Designing a minibinder against a YopX protein domain-containing protein

Target sequence: MREIEYRVWDKIEGEMYIVEEINFTFKTATVIKRKNERALRVYFHTREVKLMQYIGSKDRNDVKIYEDDIIRHHSNKDKTDYIIKWHDASFGFIARPIKEKPGRPHLNQATMLSYEVVGNIYKNPELLRGE

Starting binder sequence: SILSIIIAIIKAIIFFLRDVVVKIKIEIKELEESGEDNKEEIKKLKEARDKIEEIINILEKIYNKLKEIQKELEKQ

In silico complex, binder last:
């Protein structure tokens, strides 16, 4: 059974948090700022906060793969990184190549053992410019 | 119903105050990054932010309680 997990990017603080609780009525996430620190609330109904889903797959290092993560084949054989995005037409997450190329890896557990998370679009914007 | 109207007003106030908190957080960040000595203004803004967050917490509790009452009345 797939775990349901979220993380949130707080653009104002420049911090990524793991979500402990979501209130959909008020569009609030309760987060742990750092290990052993007090939980705080972020308001994801604003442009300043981005909520991201765990896609249900882990990379080769047993790291959970989230929406907006950047992944790379461990040997870099594809010569591009991929951004994890929700794709409306497919009703699911896809690995969108940063450099245009035919094809992309399927987001299944067997395939993801050949990939690793190298960053995300918020903390690692330099990866979006290529190379 | 009057109860439904009160609940809707409280929810609207909560969202308004959250937007105010976000604006205060942005102003604090801008002042911190300006390179100018803004310690007193930042302190005042942090105090205002914290007070408004406390009010939000109280209003959320009131909203939740009123929703429980509304749900119980609908069972009858």
């Amino acid at each position: 059974m797939r775990e349901i997990e979220y993380r949130v990017w707080d653009k104002i603080e420049g911090e990524m948090y793991i979500v402990e609780e979501i209130n959909f009525t008020f569009k609030t996430a309760t987060v742990i700022k750092r290990k052993n620190e007090r939980a705080l609330r972020v308001y994801f109904h604003t442009r300043e906060v981005k909520l991201m889903q765990y896609i249900g797959s882990k990379d080769r290092n047993d790291v959970k793969i989230y929406e907006d993560d950047i992944i790379r084949h461990h040997s870099n054989k594809d010569k591009t990184d991929y951004i994890i995005k929700w794709h409306d037409a497919s009703f699911g997450f896809i690995a969108r190549p940063i450099k245009e190329k035919p094809g992309r890896p399927h987001l299944n557990q067997a395939t993801m053992l050949s990939y690793e998370v190298v960053g995300n679009i918020y903390k690692n914007p330099e990866l979006l410019r290529g190379e | 119903s009057i109860l439904s109207i009160i609940i809707a007003i409280i929810k609207a106030i909560i969202f308004f105050l959250r937007d105010v908190v976000v604006k205060i957080k942005i102003e604090i960040k801008e002042l911190e990054e300006s390179g100018e000595d803004n310690k007193e203004e930042i302190k005042k803004l942090k105090e205002a932010r914290d007070k408004i967050e406390e009010i939000i917490n109280i209003l959320e509790k009131i909203y939740n309680k009123l929703k429980e009452i509304q749900k119980e009345l609908e069972k009858q």

All structures and binding effects described here are computed, and only experiments could confirm them.

1. Q: In the starting binder, our first baseline, K11 grazes the target's T25 and F26, and K25 rests against its I12. What does K11R/K25N do? A: Predicted affinity falls, and the baseline stays. The variant has no reliably modelled binding position, so contacts cannot show which replacement is responsible.

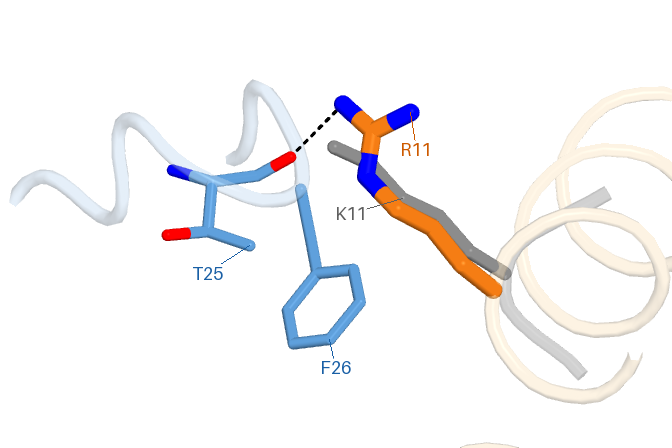
K11R beside target T25 and F26, with the old side chain gray, the new one orange and target residues blue. Here and below, any dashes link polar atoms that lie close in one sampled model; the text follows the consensus of the predictions, so the two can differ.

2. Q: Binder K25 lies against target I12, and binder Y63 against target T25 and F26. How does K25R/Y63W fare? A: Predicted affinity rises, making this the baseline. R25 keeps I12 and adds salt bridges to the target's D10 and E13, while W63 keeps the tyrosine's partners. Binder K11 also gains a hydrogen bond to the T25 backbone. Charge pairing or the larger ring could explain the gain.

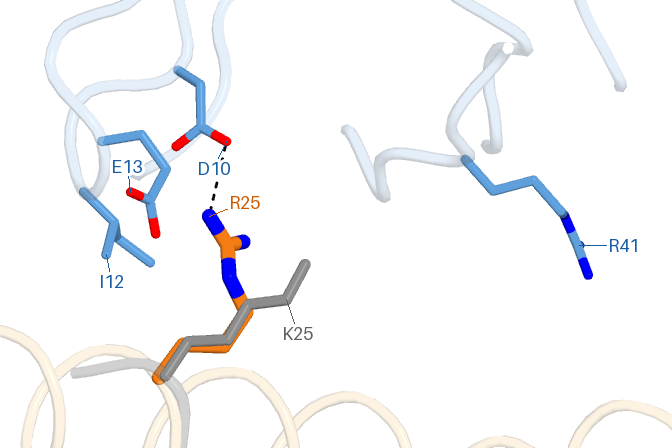
K25R with target D10, I12, E13 and R41.

3. Q: Binder K11 now touches target T25 and hydrogen-bonds to its backbone, while binder F15 meets target F26. What follows from K11Y/F15A? A: Predicted affinity rises, and both replacements join the baseline. Y11 preserves the T25 contacts and also lies against F26, whereas A15 makes no lasting contact. The tyrosine may take over covering F26, though this pair cannot separate the two effects.

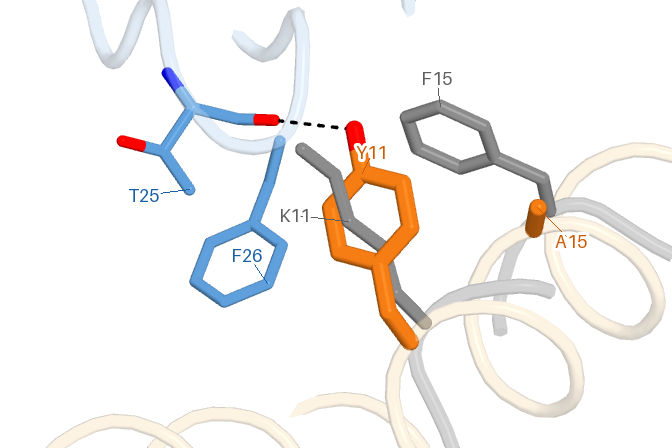
K11Y/F15A near target T25 and F26.

4. Q: Binder Y11 touches target T25 and F26 and bonds to the T25 backbone. What happens with Y11N? A: Predicted affinity falls sharply, with no dependable placement of the binder, so Y11 stays. Asparagine can form hydrogen bonds, but probably lacks the reach and surface this spot needs.

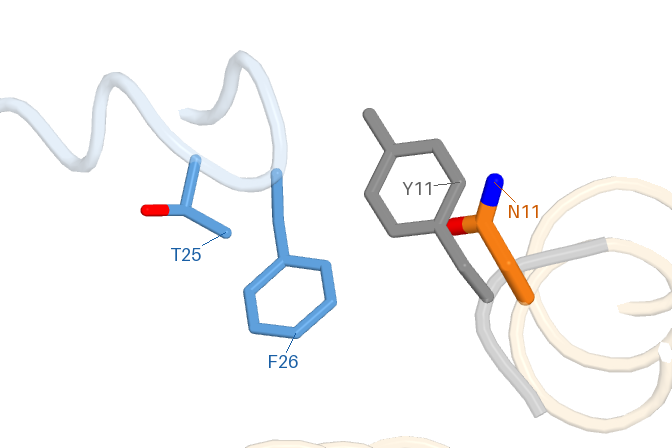
Y11N with target T25 and F26.

5. Q: Binder E53 brushes target Y43, and binder E60 lies against target F26 while forming a salt bridge with R41. What does E53D/E60D bring? A: A large fall in predicted affinity, and no trustworthy bound structure. Both replacements keep the charge but shorten the side chain by one carbon, so reach may matter, plausibly at the better-connected position 60.

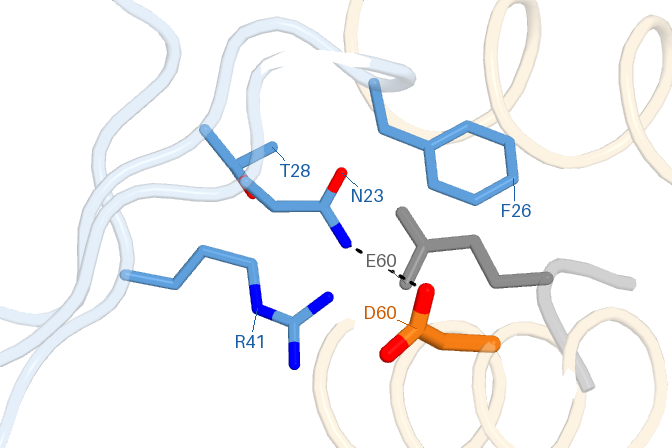
E60D with target N23, F26, T28 and R41.

6. Q: Binder R18 bonds to the target's F26 backbone and touches F26, Y43 and H45. How does R18W compare? A: Predicted affinity rises greatly, and W18 enters the baseline. The tryptophan gives up the hydrogen bond and settles against target T28 and Y43. Its broad ring probably suits this surface, and it removes a positive charge that sat near target R41 in the starting design.

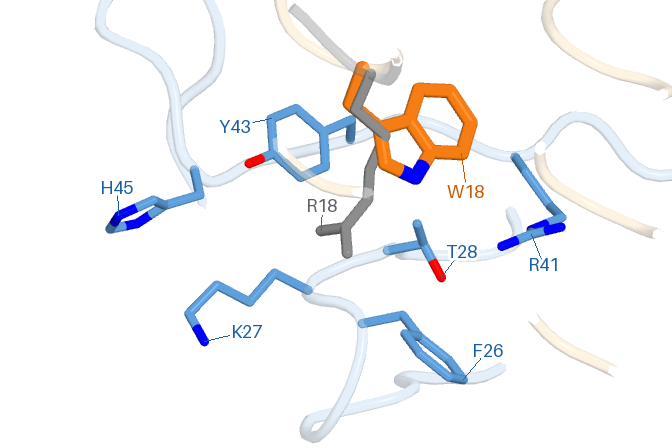
R18W among target F26, K27, T28, R41, Y43 and H45.

7. Q: Binder W18 covers target T28 and Y43, and binder N57 hydrogen-bonds to target R41. What comes of W18L/N57E? A: Predicted affinity falls, so neither is kept. L18 has the same partners, but E57 only skims R41. Binder Y11 loses a hydrogen bond to target K27, and binder V22 shifts from target T46 to Y43. Leucine's smaller surface may contribute.

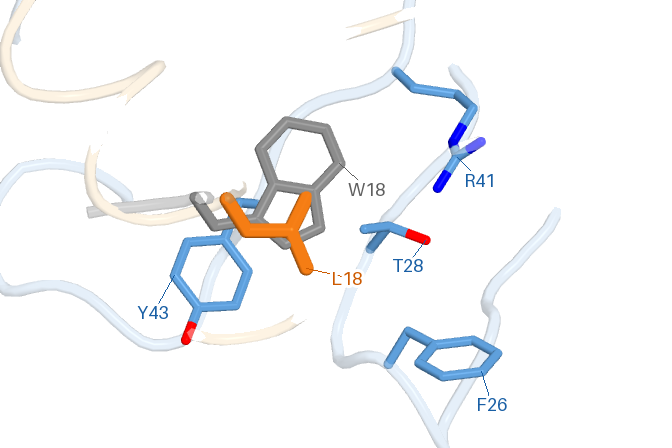
W18L with target F26, T28, R41 and Y43.

8. Q: Binder K29 touches target I12 and pairs with E13, while binder E60 touches target F26 and pairs with R41. What is the effect of K29H/E60F? A: Predicted affinity falls steeply, and the binder has no credible modelled position. Removing the charged partners of two salt bridges is a likely cause, although their separate costs are unknown.

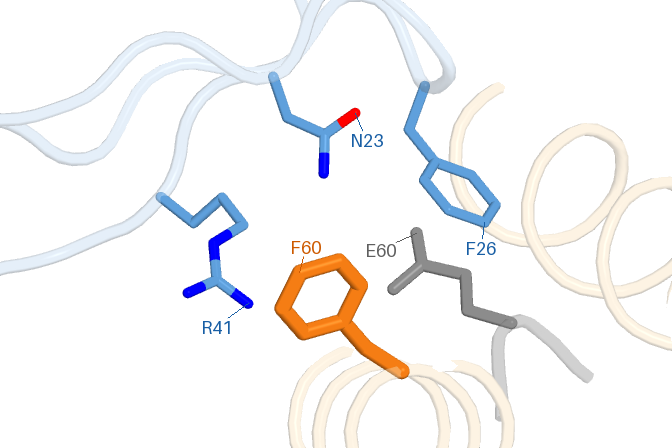
E60F with target N23, F26 and R41.

9. Q: With binder W18 on target T28 and Y43, and binder N57 bonded to target R41, what does W18I/N57E do? A: The fall in predicted affinity is large. I18 touches Y43 and H45 but leaves T28, and binder Y11 and V22 lose contacts. E57 does form salt bridges with target R38 and R41, but these apparently cannot offset a poorer fit around the branched isoleucine.

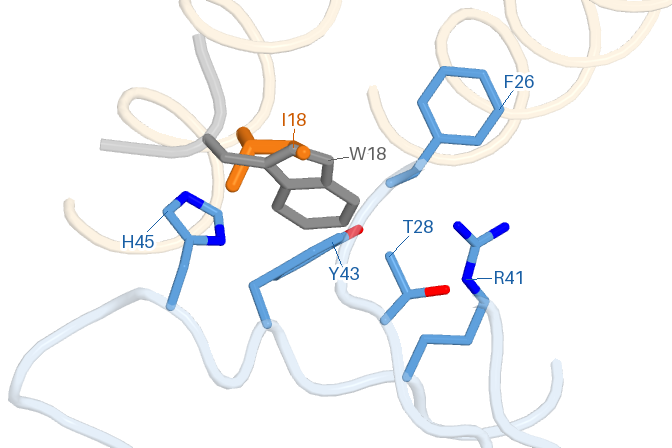
W18I with target F26, T28, R41, Y43 and H45.

10. Q: Binder A15 is only just within reach of target Y43. What does restoring phenylalanine, A15F, do? A: Predicted affinity holds about steady, and A15 stays. F15 meets target F26, K27 and Y43, while binder Y11 loses its bond to K27, so gain and loss may cancel. This hints that K11Y drove the rise in variant 3.

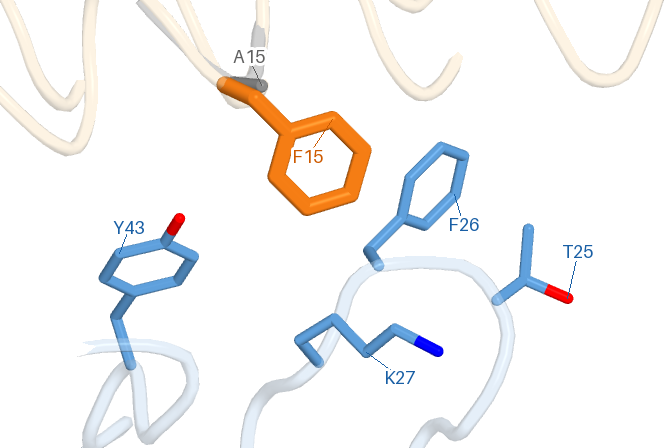
A15F with target T25, F26, K27 and Y43.

11. Q: Binder R25 pairs with target D10 and E13 and touches I12, and binder I26 lies against target I12 and E48. How does R25Y/I26E turn out? A: Predicted affinity falls a long way. Both new residues still touch I12, but the salt bridges vanish and E26 sits close to the target's negative E48. Repulsion in this acidic region is a plausible contributor.

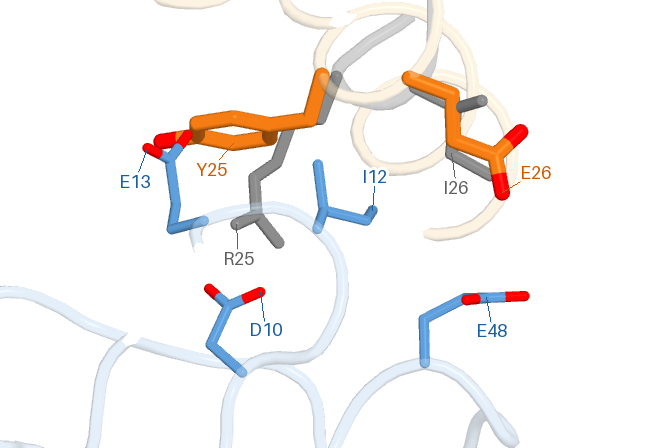
R25Y/I26E with target D10, I12, E13 and E48.

12. Q: Binder A15 makes only glancing contact with target Y43. What about A15M? A: There is little change in predicted affinity, and the baseline stands. M15 reaches target F26 and Y43, yet as with phenylalanine, the added contact brings no clear benefit. Position 15 appears tolerant.

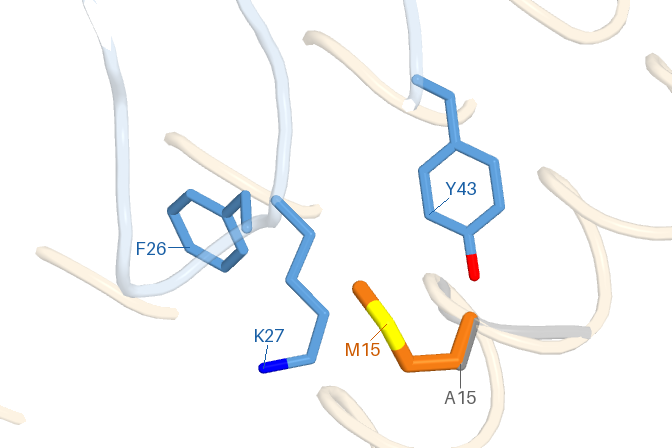
A15M with target F26, K27 and Y43.

13. Q: Binder I13 has no regular target partner, while binder W18 rests on target T28 and Y43. What results from I13T/W18Q? A: Predicted affinity falls. T13 also stays clear of the target. Q18 touches Y43 and hydrogen-bonds to H45 and the F26 backbone, but loses T28, and binder V22 leaves target T46. Polar bonds seem a poor substitute for the ring, though threonine could also weaken the helix.

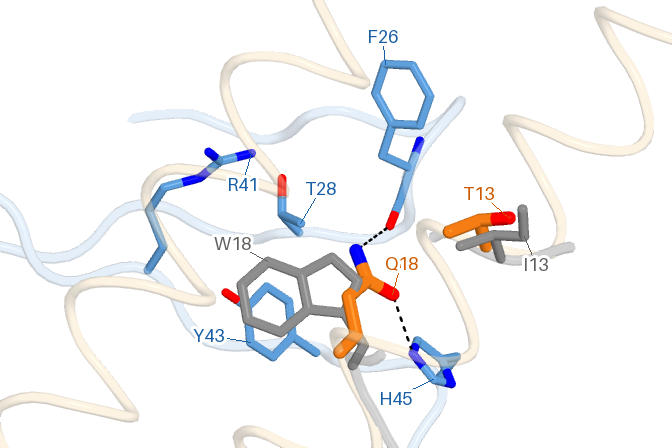
I13T/W18Q with target F26, T28, R41, Y43 and H45.

14. Q: Binder I14 sits against target F26. What does I14Y change? A: Predicted affinity stays roughly level, so I14 remains. Y14 keeps F26 and bonds to its backbone, and binder N64 also reaches F26. Binder Y11, however, no longer lies against target T25, which may offset these additions.

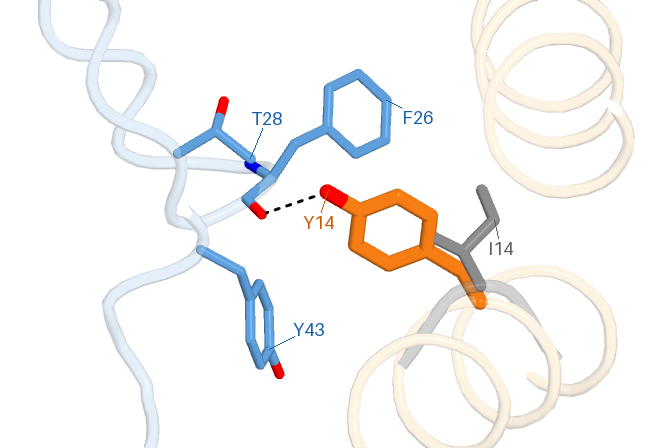
I14Y with target F26, T28 and Y43.

15. Q: Binder V22 touches target T46, and binder W63 touches target T25 and F26. Where does V22T/W63Y lead? A: To about the same predicted affinity, and the baseline is retained. T22 only brushes target I12, Y43, T46 and E48, while Y63 keeps the tryptophan's partners. Either ring seems adequate at 63.

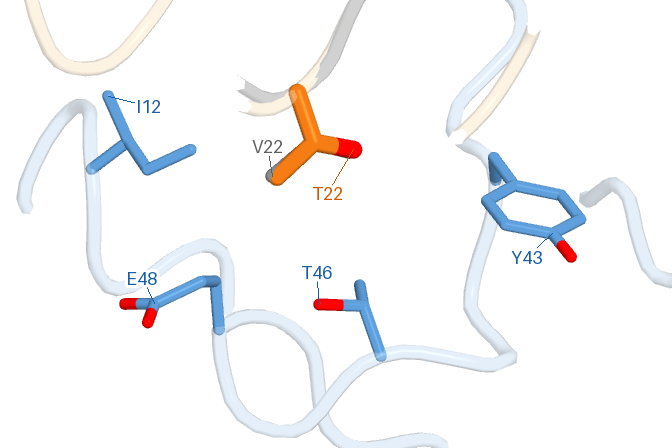
V22T with target I12, Y43, T46 and E48.

16. Q: Binder Y11 touches target T25 and F26 and bonds to K27 and the T25 backbone, while binder K29 meets target I12 and E13. How does Y11W/K29M fare? A: Predicted affinity falls heavily. W11 retains F26 and the backbone bond but loses the other contacts, and M29 hardly reaches I12 and cannot form the E13 salt bridge. Either loss could matter.

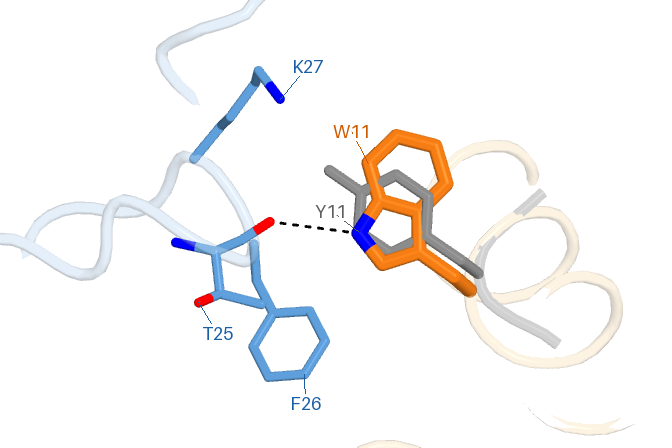
Y11W with target T25, F26 and K27.

17. Q: Binder I14 meets target F26, and binder R25 touches target I12 and pairs with D10 and E13. What does I14Y/R25Q do? A: Predicted affinity is essentially unchanged, and neither is adopted. Y14 behaves as before, and Q25 keeps only I12. Since I14Y alone was neutral, the R25 salt bridges look dispensable here. That points to I26E, or tyrosine's bulk at 25, in variant 11.

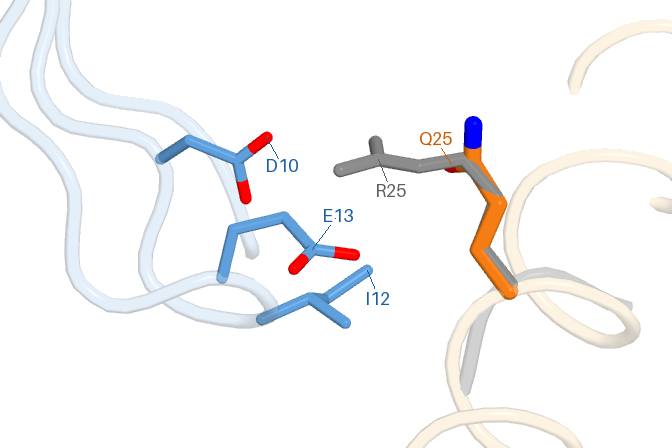
R25Q with target D10, I12 and E13.

18. Q: Binder N57 and E60 both engage target R41, and E60 also touches target F26. What follows from N57T/E60Y? A: A steep fall in predicted affinity. T57 still bonds to R41 and Y60 still touches F26, but the salt bridge is gone, as is binder V22's contact with target T46. Every variant replacing E60 has fared badly, suggesting that it matters, though it was never changed alone.

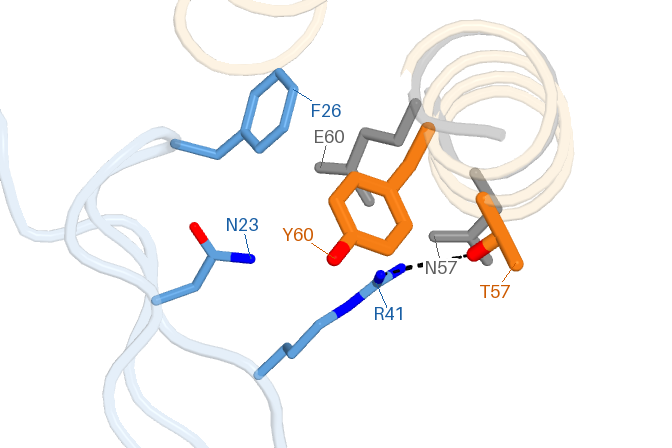
N57T/E60Y with target N23, F26 and R41.

19. Q: Binder N57 hydrogen-bonds to target R41. What does N57E do by itself? A: Predicted affinity hardly moves, and N57 stays. E57 makes only slight contact with R41, so an opposite charge nearby does not guarantee a salt bridge. The falls in variants 7 and 9 therefore probably come mainly from replacing W18.

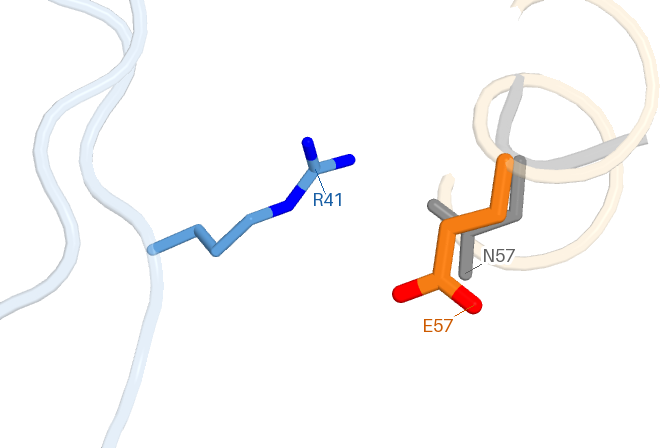
N57E beside target R41.

The best design is variant 6, carrying K11Y/F15A/R18W/K25R/Y63W. Its interface is confidently modelled, and its predicted affinity is far above the starting binder's.

Final binder sequence: SILSIIIAIIYAIIAFLWDVVVKIRIEIKELEESGEDNKEEIKKLKEARDKIEEIINILEKIWNKLKEIQKELEKQ

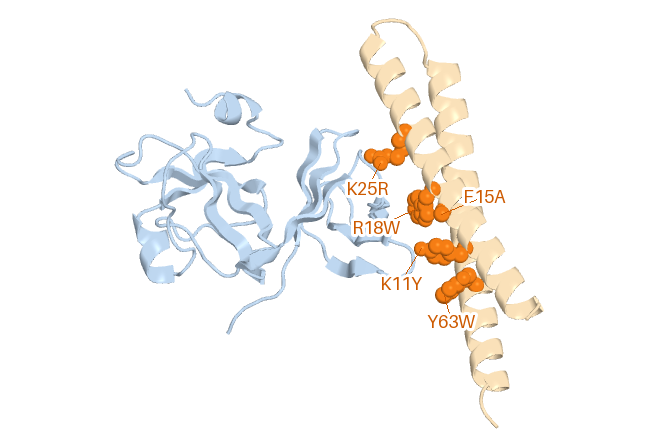
The final complex, with the target pale blue, the binder pale orange and side chains that differ from the start as orange spheres.

The predictions favor aromatic side chains on the binder's first helix: tryptophan at 18 over target T28 and Y43, and tyrosine at 11 against target T25, F26 and K27. Binder position 14 (isoleucine or tyrosine) and position 63 (tryptophan or tyrosine) add cover for F26. On the second helix, they favor glutamate at 60, long enough to touch F26 and pair with target R41. Near target I12, E13 and E48, they favor keeping a nonpolar residue at 26 and lysine at 29, although both were tested only in pairs.

Binder positions 15, 22 and 57 appear more forgiving, and 25 accepts glutamine as well as arginine. The predictions argue against smaller side chains at 11 or 18, a shortened or uncharged residue at 60, and an acid facing target E48.